# Tuning an antibody against a helix-turn-helix protein

The target was a helix-turn-helix domain-containing protein from the Telluria group, possibly a single domain of a larger chain. Its site was mostly helical, spanning the stretches K15 to D32 and V58 to M70. The binder was an antibody Fv, numbered sequentially along each chain. Every structure and binding outcome here came from prediction, not measurement.

Target sequence: MEQNIPLVFGKVLRKLRLAAGLTQEELGFAADLQRKYISLLELGTQQPTLTSIVKLSVALKMRPGRILDMMDERELPAERDVGQ

Starting design: VH: DVQLQESGPSLVKPSQTLSLTCSVTGDSVSDKWWSWIRKFPGNRLEYMGYVDILGDTEYNPSLKSRISITRDTSKNQYYLDLNSVTTEDTATYYCANFAGDYWGQGTLVTVSA VL: DIVLTQSPATLSVTPGNSVSLSCRASQSVRRFLHWYQQKSHESPRLLIKYASLRASGIPSRFRGRGRGTRFRLSINSVETEDFGMYFCQQSYGSPSTFGGGTKLEIK

Folding the sequences together gives this model.
Amino acid sequence: MEQNIPLVFGKVLRKLRLAAGLTQEELGFAADLQRKYISLLELGTQQPTLTSIVKLSVALKMRPGRILDMMDERELPAERDVGQ
Amino acid sequence: DVQLQESGPSLVKPSQTLSLTCSVTGDSVSDKWWSWIRKFPGNRLEYMGYVDILGDTEYNPSLKSRISITRDTSKNQYYLDLNSVTTEDTATYYCANFAGDYWGQGTLVTVSA
Amino acid sequence: DIVLTQSPATLSVTPGNSVSLSCRASQSVRRFLHWYQQKSHESPRLLIKYASLRASGIPSRFRGRGRGTRFRLSINSVETEDFGMYFCQQSYGSPSTFGGGTKLEIK
Repeated sequence: MEQNIPLVFGKVLRKLRLAAGLTQEELGFAADLQRKYISLLELGTQQPTLTSIVKLSVALKMRPGRILDMMDERELPAERDVGQ
Repeated sequence: DVQLQESGPSLVKPSQTLSLTCSVTGDSVSDKWWSWIRKFPGNRLEYMGYVDILGDTEYNPSLKSRISITRDTSKNQYYLDLNSVTTEDTATYYCANFAGDYWGQGTLVTVSA
Repeated sequence: DIVLTQSPATLSVTPGNSVSLSCRASQSVRRFLHWYQQKSHESPRLLIKYASLRASGIPSRFRGRGRGTRFRLSINSVETEDFGMYFCQQSYGSPSTFGGGTKLEIK
């Protein structure tokens, strides 16, 4: 569950950004966050703050809870991640 | 290389349902958010709504009781249904991705008895 | 709905001169303001995203600025292919809305 939270969030964020048709620069500009921070989040090297999630949700026009739902859908049965 | 193309009837009678198809090539319908926009006579543009990658929709409140946007990922198409049309719905209808980078050519739909 | 008011309605310019188009929002849209060009018998073409970011393939003579409620699109050294309609769109409020347009025509 928690072992890959930054990585799972980063994958979901990248998918949502690309689906909305945004570059990292554009998402950062829309969310009032730096592009480098967007990059670090997508790489899974940083865990987002609650404030950052809310800012991203406004820019992505998606409720924060909907983003969390996508993270649950990415957390498939643990046997898929065992041995990795 | 993404291309969008609207198709459907050019003439619809009042009280009927206007149904349009957007065919997408060069990208997967499941990978982007997709919109419908219309342009009335006199150059007024109206954003009708969109569908996201989860299949959730957001509709213009002025249309929400009459509009439906749906997808068929196996055909790589998405659709507009507008119920109970009147002559006020006469417009050029465009499909576009949510970001606005790609638009179809537009299709004129006339609502007339 | 957030109303976008574009001015002027028509702008006549000699090619080579520069122009500036205005879009005002009835309430703040932050940076969620986009500019489109639409020529006769064509689909809209996205020029500027998020007030100031040029869309892919858009010449550098197109520049956007603004934030909140006041936005401008500048076209330096207008070329003959630039004539047509220009629309602003906001994507902050729900529903998204468009301005009424500015027609750029040859003087």

At the start, heavy-chain W33 lay against target A19, L60, K61 and M62, while light-chain aromatics covered the area around target A30. Heavy-chain D56 paired with target R66, and light-chain K49 with target E26.

## Candidate 1

Modeling suggested that, with heavy-chain D31->Y and I53->L and light-chain F32->W and Y50->W, the binder retained its affinity. Light-chain W32 added a hydrogen bond to the target A30 backbone, and W50 reached target F29. The salt bridge to target R66 disappeared, however, so gains and losses may have cancelled.

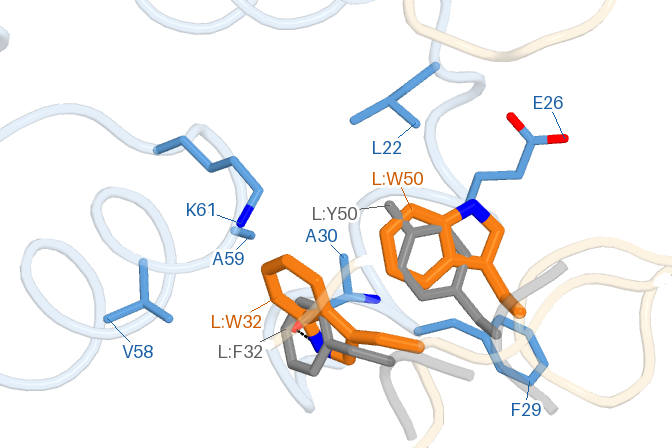
Light-chain Y50->W and F32->W near target L22, F29, A30 and A59, with old side chains gray, new ones orange and target residues blue. Throughout, dashed lines are the polar contacts of just the one model drawn; the text follows the consensus of the predictions, so the two can differ.

## Candidate 2

Next came heavy-chain K32->Y and Y50->E with light-chain F32->L and S52->K, predicted to reduce binding. Heavy-chain E50 formed a salt bridge with target K61, but Y32 lost target L18, and light-chain L32 traded target A30 and A59 for V58. The lost packing may have outweighed the new charge pair.

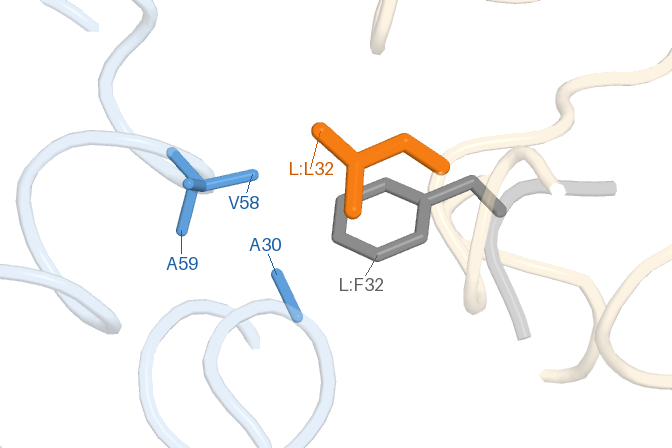
Light-chain F32->L beside target A30, V58 and A59.

## Candidate 3

For heavy-chain W33->Y, computed binding was stronger than that of the starting design. In CDR-H1, the tyrosine kept the backbone hydrogen bond to target A19 and the packing on A19 and M62. It also reached target A20 and hydrogen-bonded to the L60 backbone. A smaller ring with a hydroxyl probably suited this mix of nonpolar surface and exposed backbone. This became the best design so far.

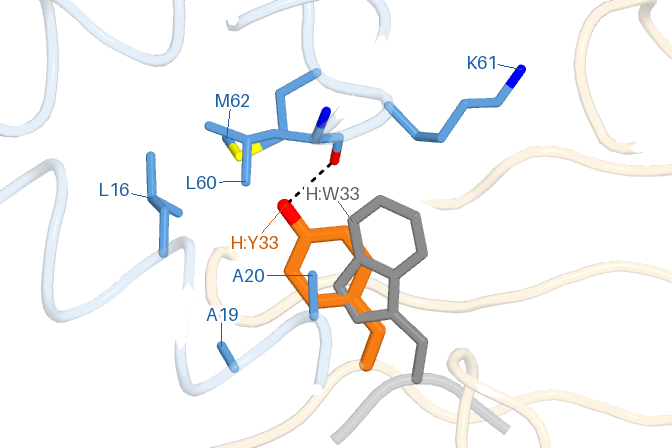
Heavy-chain W33->Y among target A19, A20, L60, K61 and M62.

## Candidate 4

Upon heavy-chain F98->Y, modeled affinity held steady. Either ring in this CDR-H3 position rested on target K61, and the added hydroxyl found no evident partner.

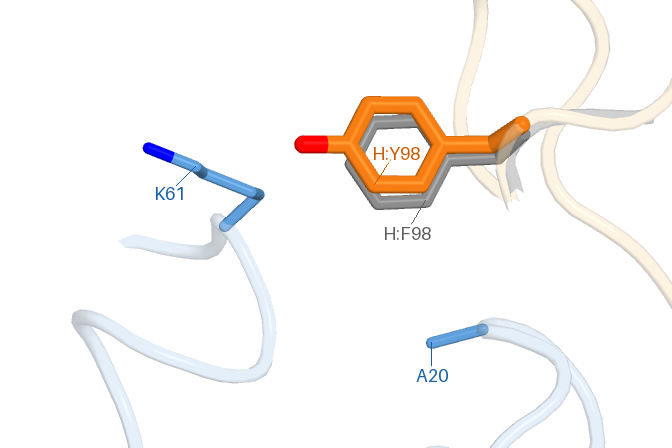
Heavy-chain F98->Y beside target A20 and K61.

## Candidate 5

Heavy-chain D31->H, D52->W and F98->S with light-chain R31->L were predicted to reduce binding sharply. The mutations removed the ring against target K61 and the arginine paired with target D32. The complex could not be placed reliably, so the cause remained uncertain.

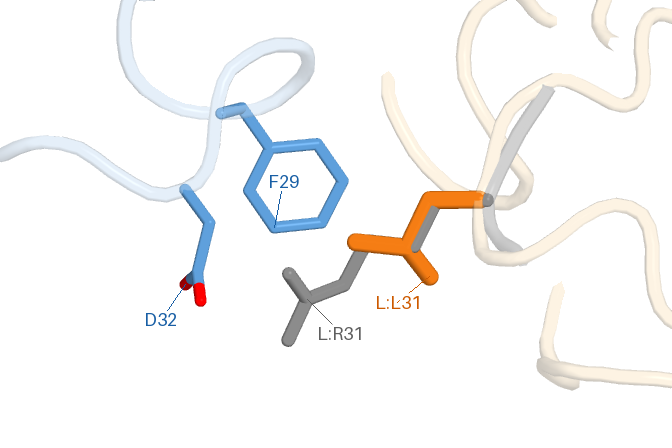
Light-chain R31->L near target F29 and D32, with the variant laid onto the earlier design's pose.

## Candidate 6

With light-chain R31->Y, S52->N, L53->V and S91->R, predicted binding was far weaker than that of the best design so far. Light-chain Y31 still lay on target F29 but could not form the salt bridge to D32. The shorter V53 lost target F29 and only grazed E26, and other light-chain contacts with target V58 and A59 went too. The light chain seemed to have loosened broadly.

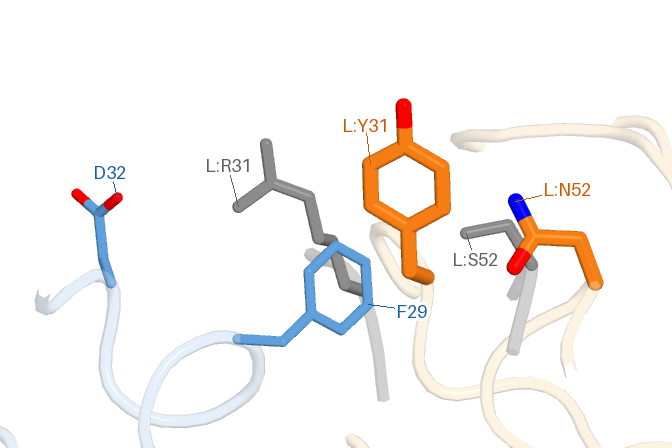
Light-chain R31->Y and S52->N near target F29 and D32.

## Candidate 7

Modeling suggested that heavy-chain Y50->R left affinity intact. The tyrosine's hydrogen bond to the target K61 backbone gave way to packing on that residue, so the bond appeared dispensable.

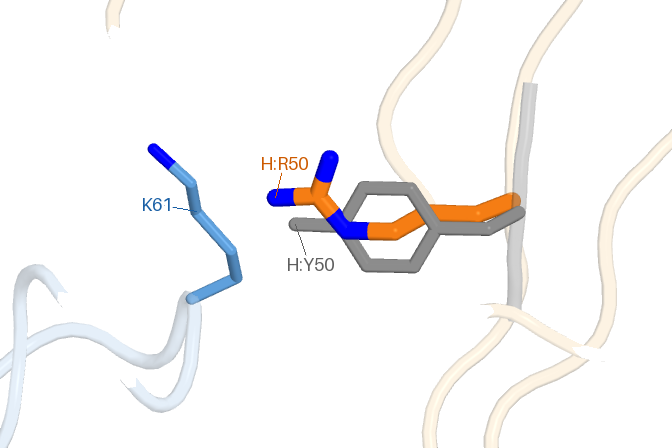
Heavy-chain Y50->R beside target K61.

## Candidate 8

For heavy-chain D31->N and Y33->K with light-chain L53->I and Y92->N, the prediction was a large drop in binding. Heavy-chain K33 kept the hydrogen bonds to the target backbone but lost the packing on A19, A20 and M62. Light-chain I53 left target F29, and N92 left V58. Hydrogen bonds apparently could not make up for this combined loss of nonpolar contact.

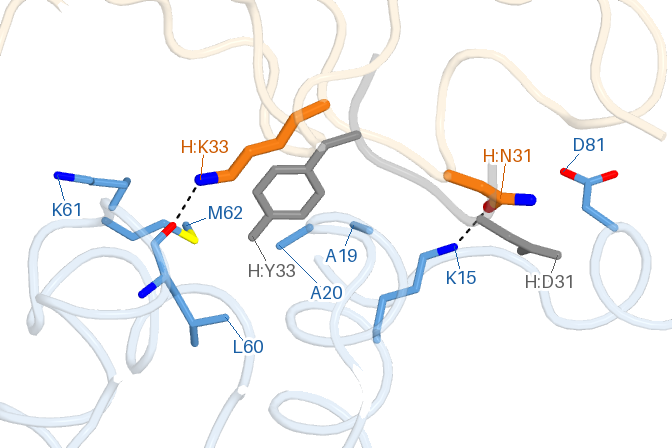
Heavy-chain Y33->K and D31->N near target A19, A20, L60 and M62.

## Candidate 9

The heavy-chain D31->E variant had computed binding on par with the best design so far. Both acids merely brushed target A19, as expected at the rim of an interface.

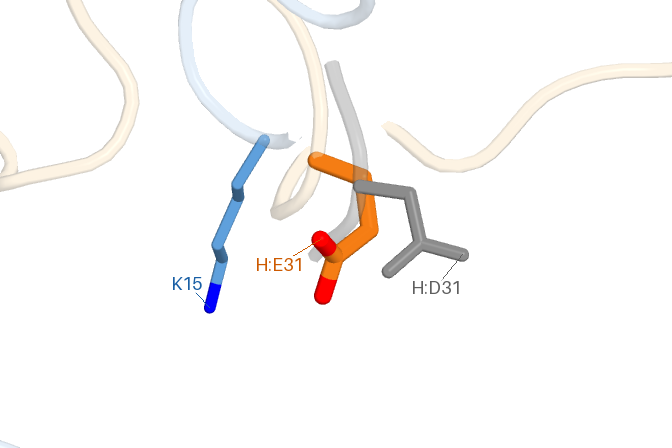
Heavy-chain D31->E near target K15.

## Candidate 10

With heavy-chain Y33->H and Y50->D and light-chain Y50->W and S91->G, the binder kept its modeled affinity. Heavy-chain H33 still covered target A19 and A20, and light-chain W50 preserved the contacts with target L22, F29 and A30. Those rings may have been enough, although hydrogen bonds to target L60 and K61 were lost.

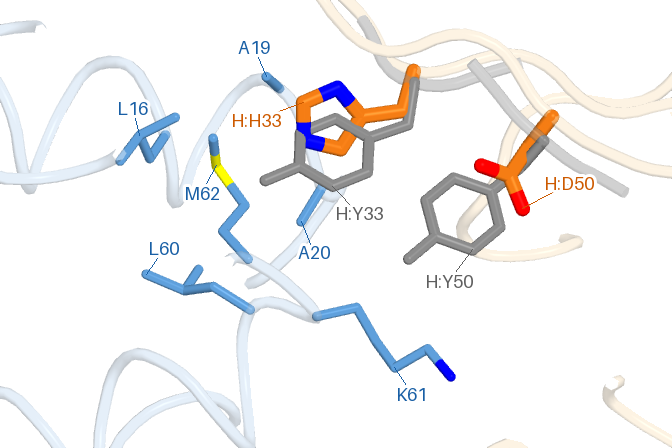
Heavy-chain Y33->H and Y50->D near target A19, A20, L60 and K61.

## Candidate 11

Light-chain Y50->H was predicted to reduce binding. In CDR-L2, histidine stayed on target F29 and A30 but no longer reached L22. Tyrosine and tryptophan both had, suggesting that this patch needed a larger, less polar ring.

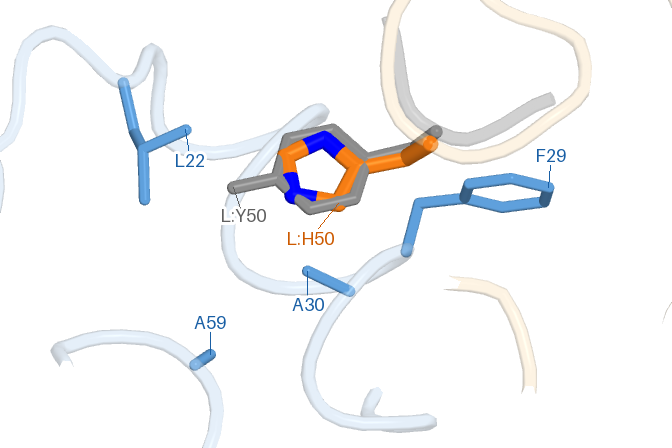
Light-chain Y50->H among target L22, F29 and A30.

## Candidate 12

For heavy-chain K32->R, G55->P, D56->L and F98->N, predicted binding matched that of the best design so far. Heavy-chain L56 packed on target R66 in place of the salt bridge, R32 lost target L18, and N98 hardly met target K61. Heavy-chain Y33 and Y50 picked up packing on K61, perhaps compensating.

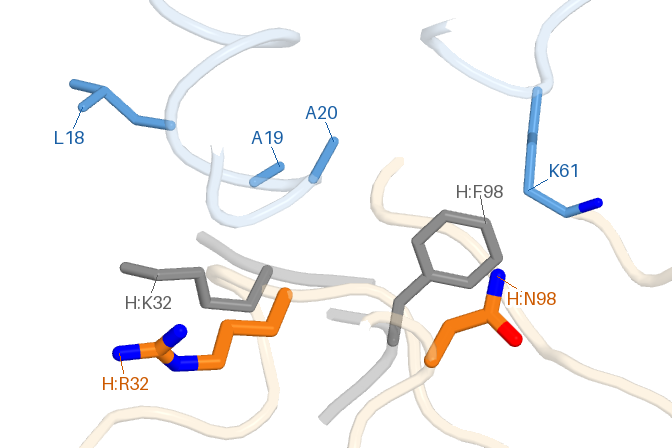
Heavy-chain K32->R and F98->N near target L18, A19 and K61.

## Candidate 13

Modeling suggested that affinity was retained upon light-chain R30->E. The arginine had only skimmed target A30 and V58, and glutamate made no lasting contact, so there was probably little to lose.

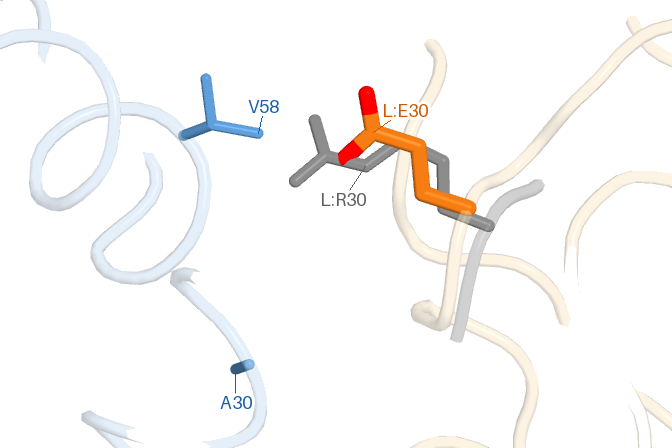
Light-chain R30->E near target A30 and V58.

## Candidate 14

The prediction for heavy-chain I53->T was reduced binding. This CDR-H2 isoleucine had packed against target K15, L16, A19 and M70, whereas threonine only grazed L16 and A19. It was probably too small and polar for this greasy patch.

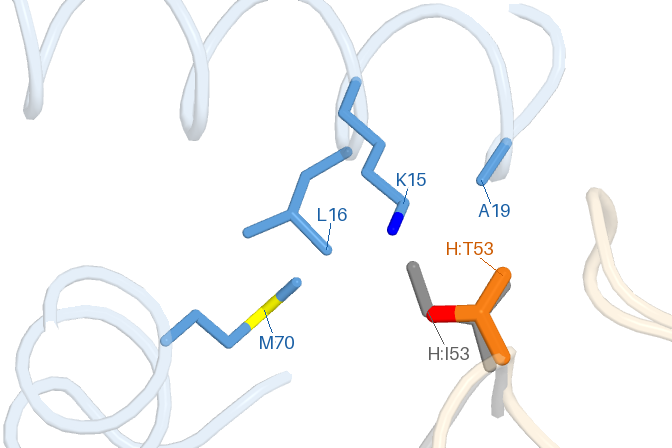
Heavy-chain I53->T among target K15, L16, A19 and M70.

## Candidate 15

With heavy-chain K32->L, I53->Y and G55->K and light-chain L53->V, computed binding was far weaker than that of the best design so far. No dependable pose emerged. Tyrosine may have crowded the patch by target L16, but contacts could not confirm that or separate the mutations.

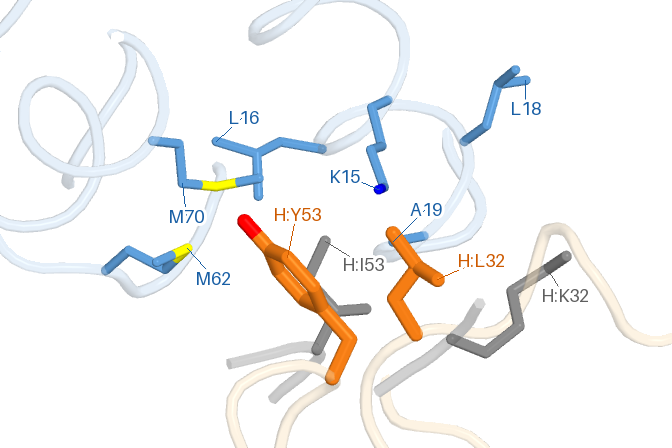
Heavy-chain I53->Y and K32->L near target K15, L16, L18 and A19, with the variant laid onto the earlier design's pose.

## Candidate 16

Upon heavy-chain I53->L, modeled affinity stayed about level. Leucine lost target M70 but kept K15, L16 and A19. Taken with the threonine result, this suggested that nonpolar bulk mattered more than branching.

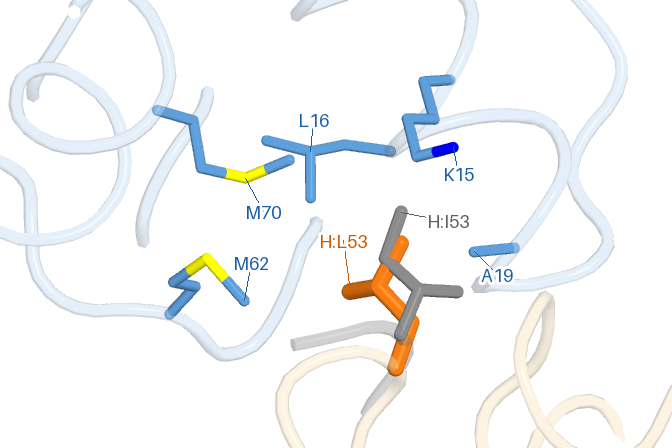
Heavy-chain I53->L among target K15, L16, A19 and M70.

## Candidate 17

Heavy-chain D52->N, G55->L and D56->E with light-chain S52->P were predicted to enhance binding. Where aspartate had paired only with target R66, the longer heavy-chain E56 bridged both R63 and R66. Light-chain P52 settled on target F29, which serine had hardly met. Heavy-chain N52 made only glancing contact, and L55 none that lasted. The extra salt bridge and packing were plausible contributors, though neither was tested alone. All four mutations joined Y33 in the best design so far.

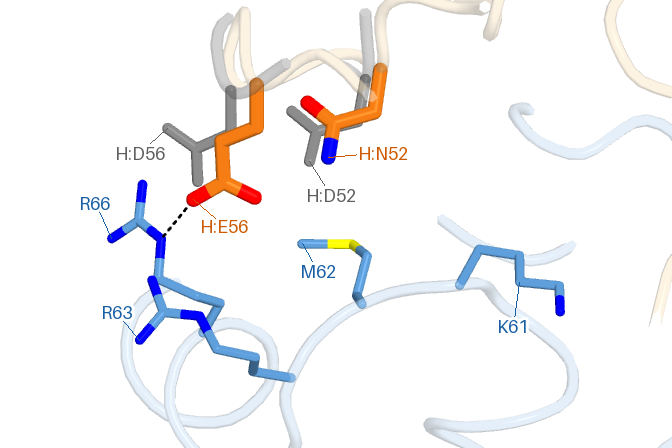
Heavy-chain D56->E and D52->N near target K61, M62, R63 and R66.

## Candidate 18

For heavy-chain I53->M and L54->Q with light-chain R31->K and P52->G, predicted binding was far weaker than that of the best design so far. Heavy-chain M53 kept isoleucine's contacts, and light-chain K31 paired with target D32. But heavy-chain Q54 lost target M62 and R66, E56 lost R63, and light-chain G52 nearly left F29. These losses together may explain the fall.

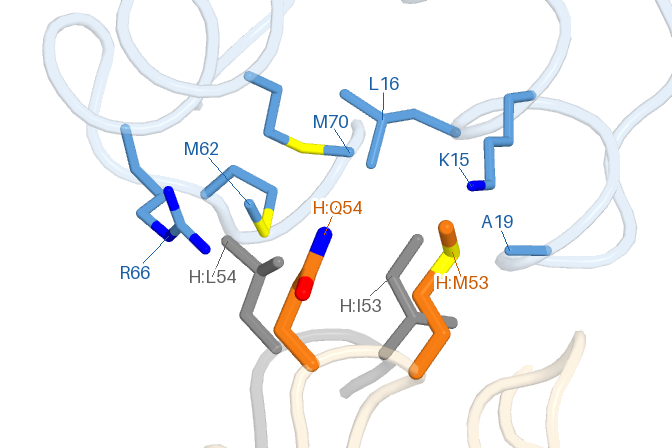
Heavy-chain I53->M and L54->Q near target L16, A19, M62, R66 and M70.

## What this target wants

The overall best was candidate 17, carrying heavy-chain W33->Y, D52->N, G55->L and D56->E and light-chain S52->P. It was predicted to bind far better than the starting design, with a confidently modeled interface.

Final design: VH: DVQLQESGPSLVKPSQTLSLTCSVTGDSVSDKYWSWIRKFPGNRLEYMGYVNILLETEYNPSLKSRISITRDTSKNQYYLDLNSVTTEDTATYYCANFAGDYWGQGTLVTVSA VL: DIVLTQSPATLSVTPGNSVSLSCRASQSVRRFLHWYQQKSHESPRLLIKYAPLRASGIPSRFRGRGRGTRFRLSINSVETEDFGMYFCQQSYGSPSTFGGGTKLEIK

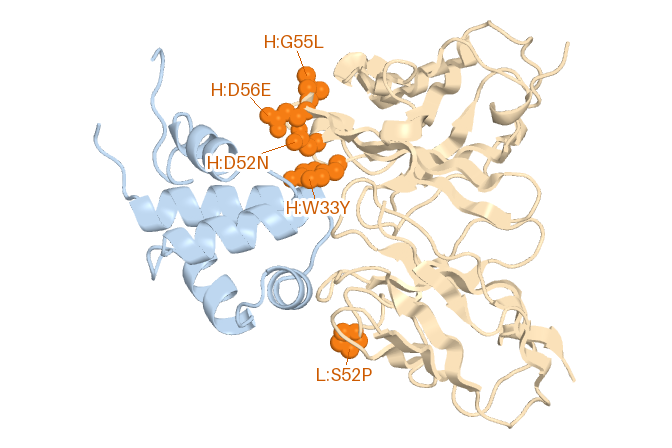
The final complex, with the target pale blue, the binder pale orange and side chains that differ from the start as orange spheres.

Single mutations gave the clearest guidance. The predictions favored tyrosine at heavy-chain 33, covering target A19 and A20 and bonding to the L60 backbone. They favored isoleucine or leucine at heavy-chain 53, against target K15, L16 and A19, and a large aromatic at light-chain 50, reaching target L22 and A30.

More tentatively, since the evidence came from combined mutations, they favored heavy-chain L54 on target M62 and M70, and E56 beside target R63 and R66. On the light chain they favored R31, P52 and L53 around target F29, and F32 on A30 and A59. Light-chain K49 paired with target E26 but was never varied. Heavy-chain 31, 50 and 98 and light-chain 30 tolerated some change.

The predictions argued against putting smaller, more polar side chains on the nonpolar patches, notably threonine at heavy-chain 53 or histidine at light-chain 50, and against giving up packing for a new charge pair.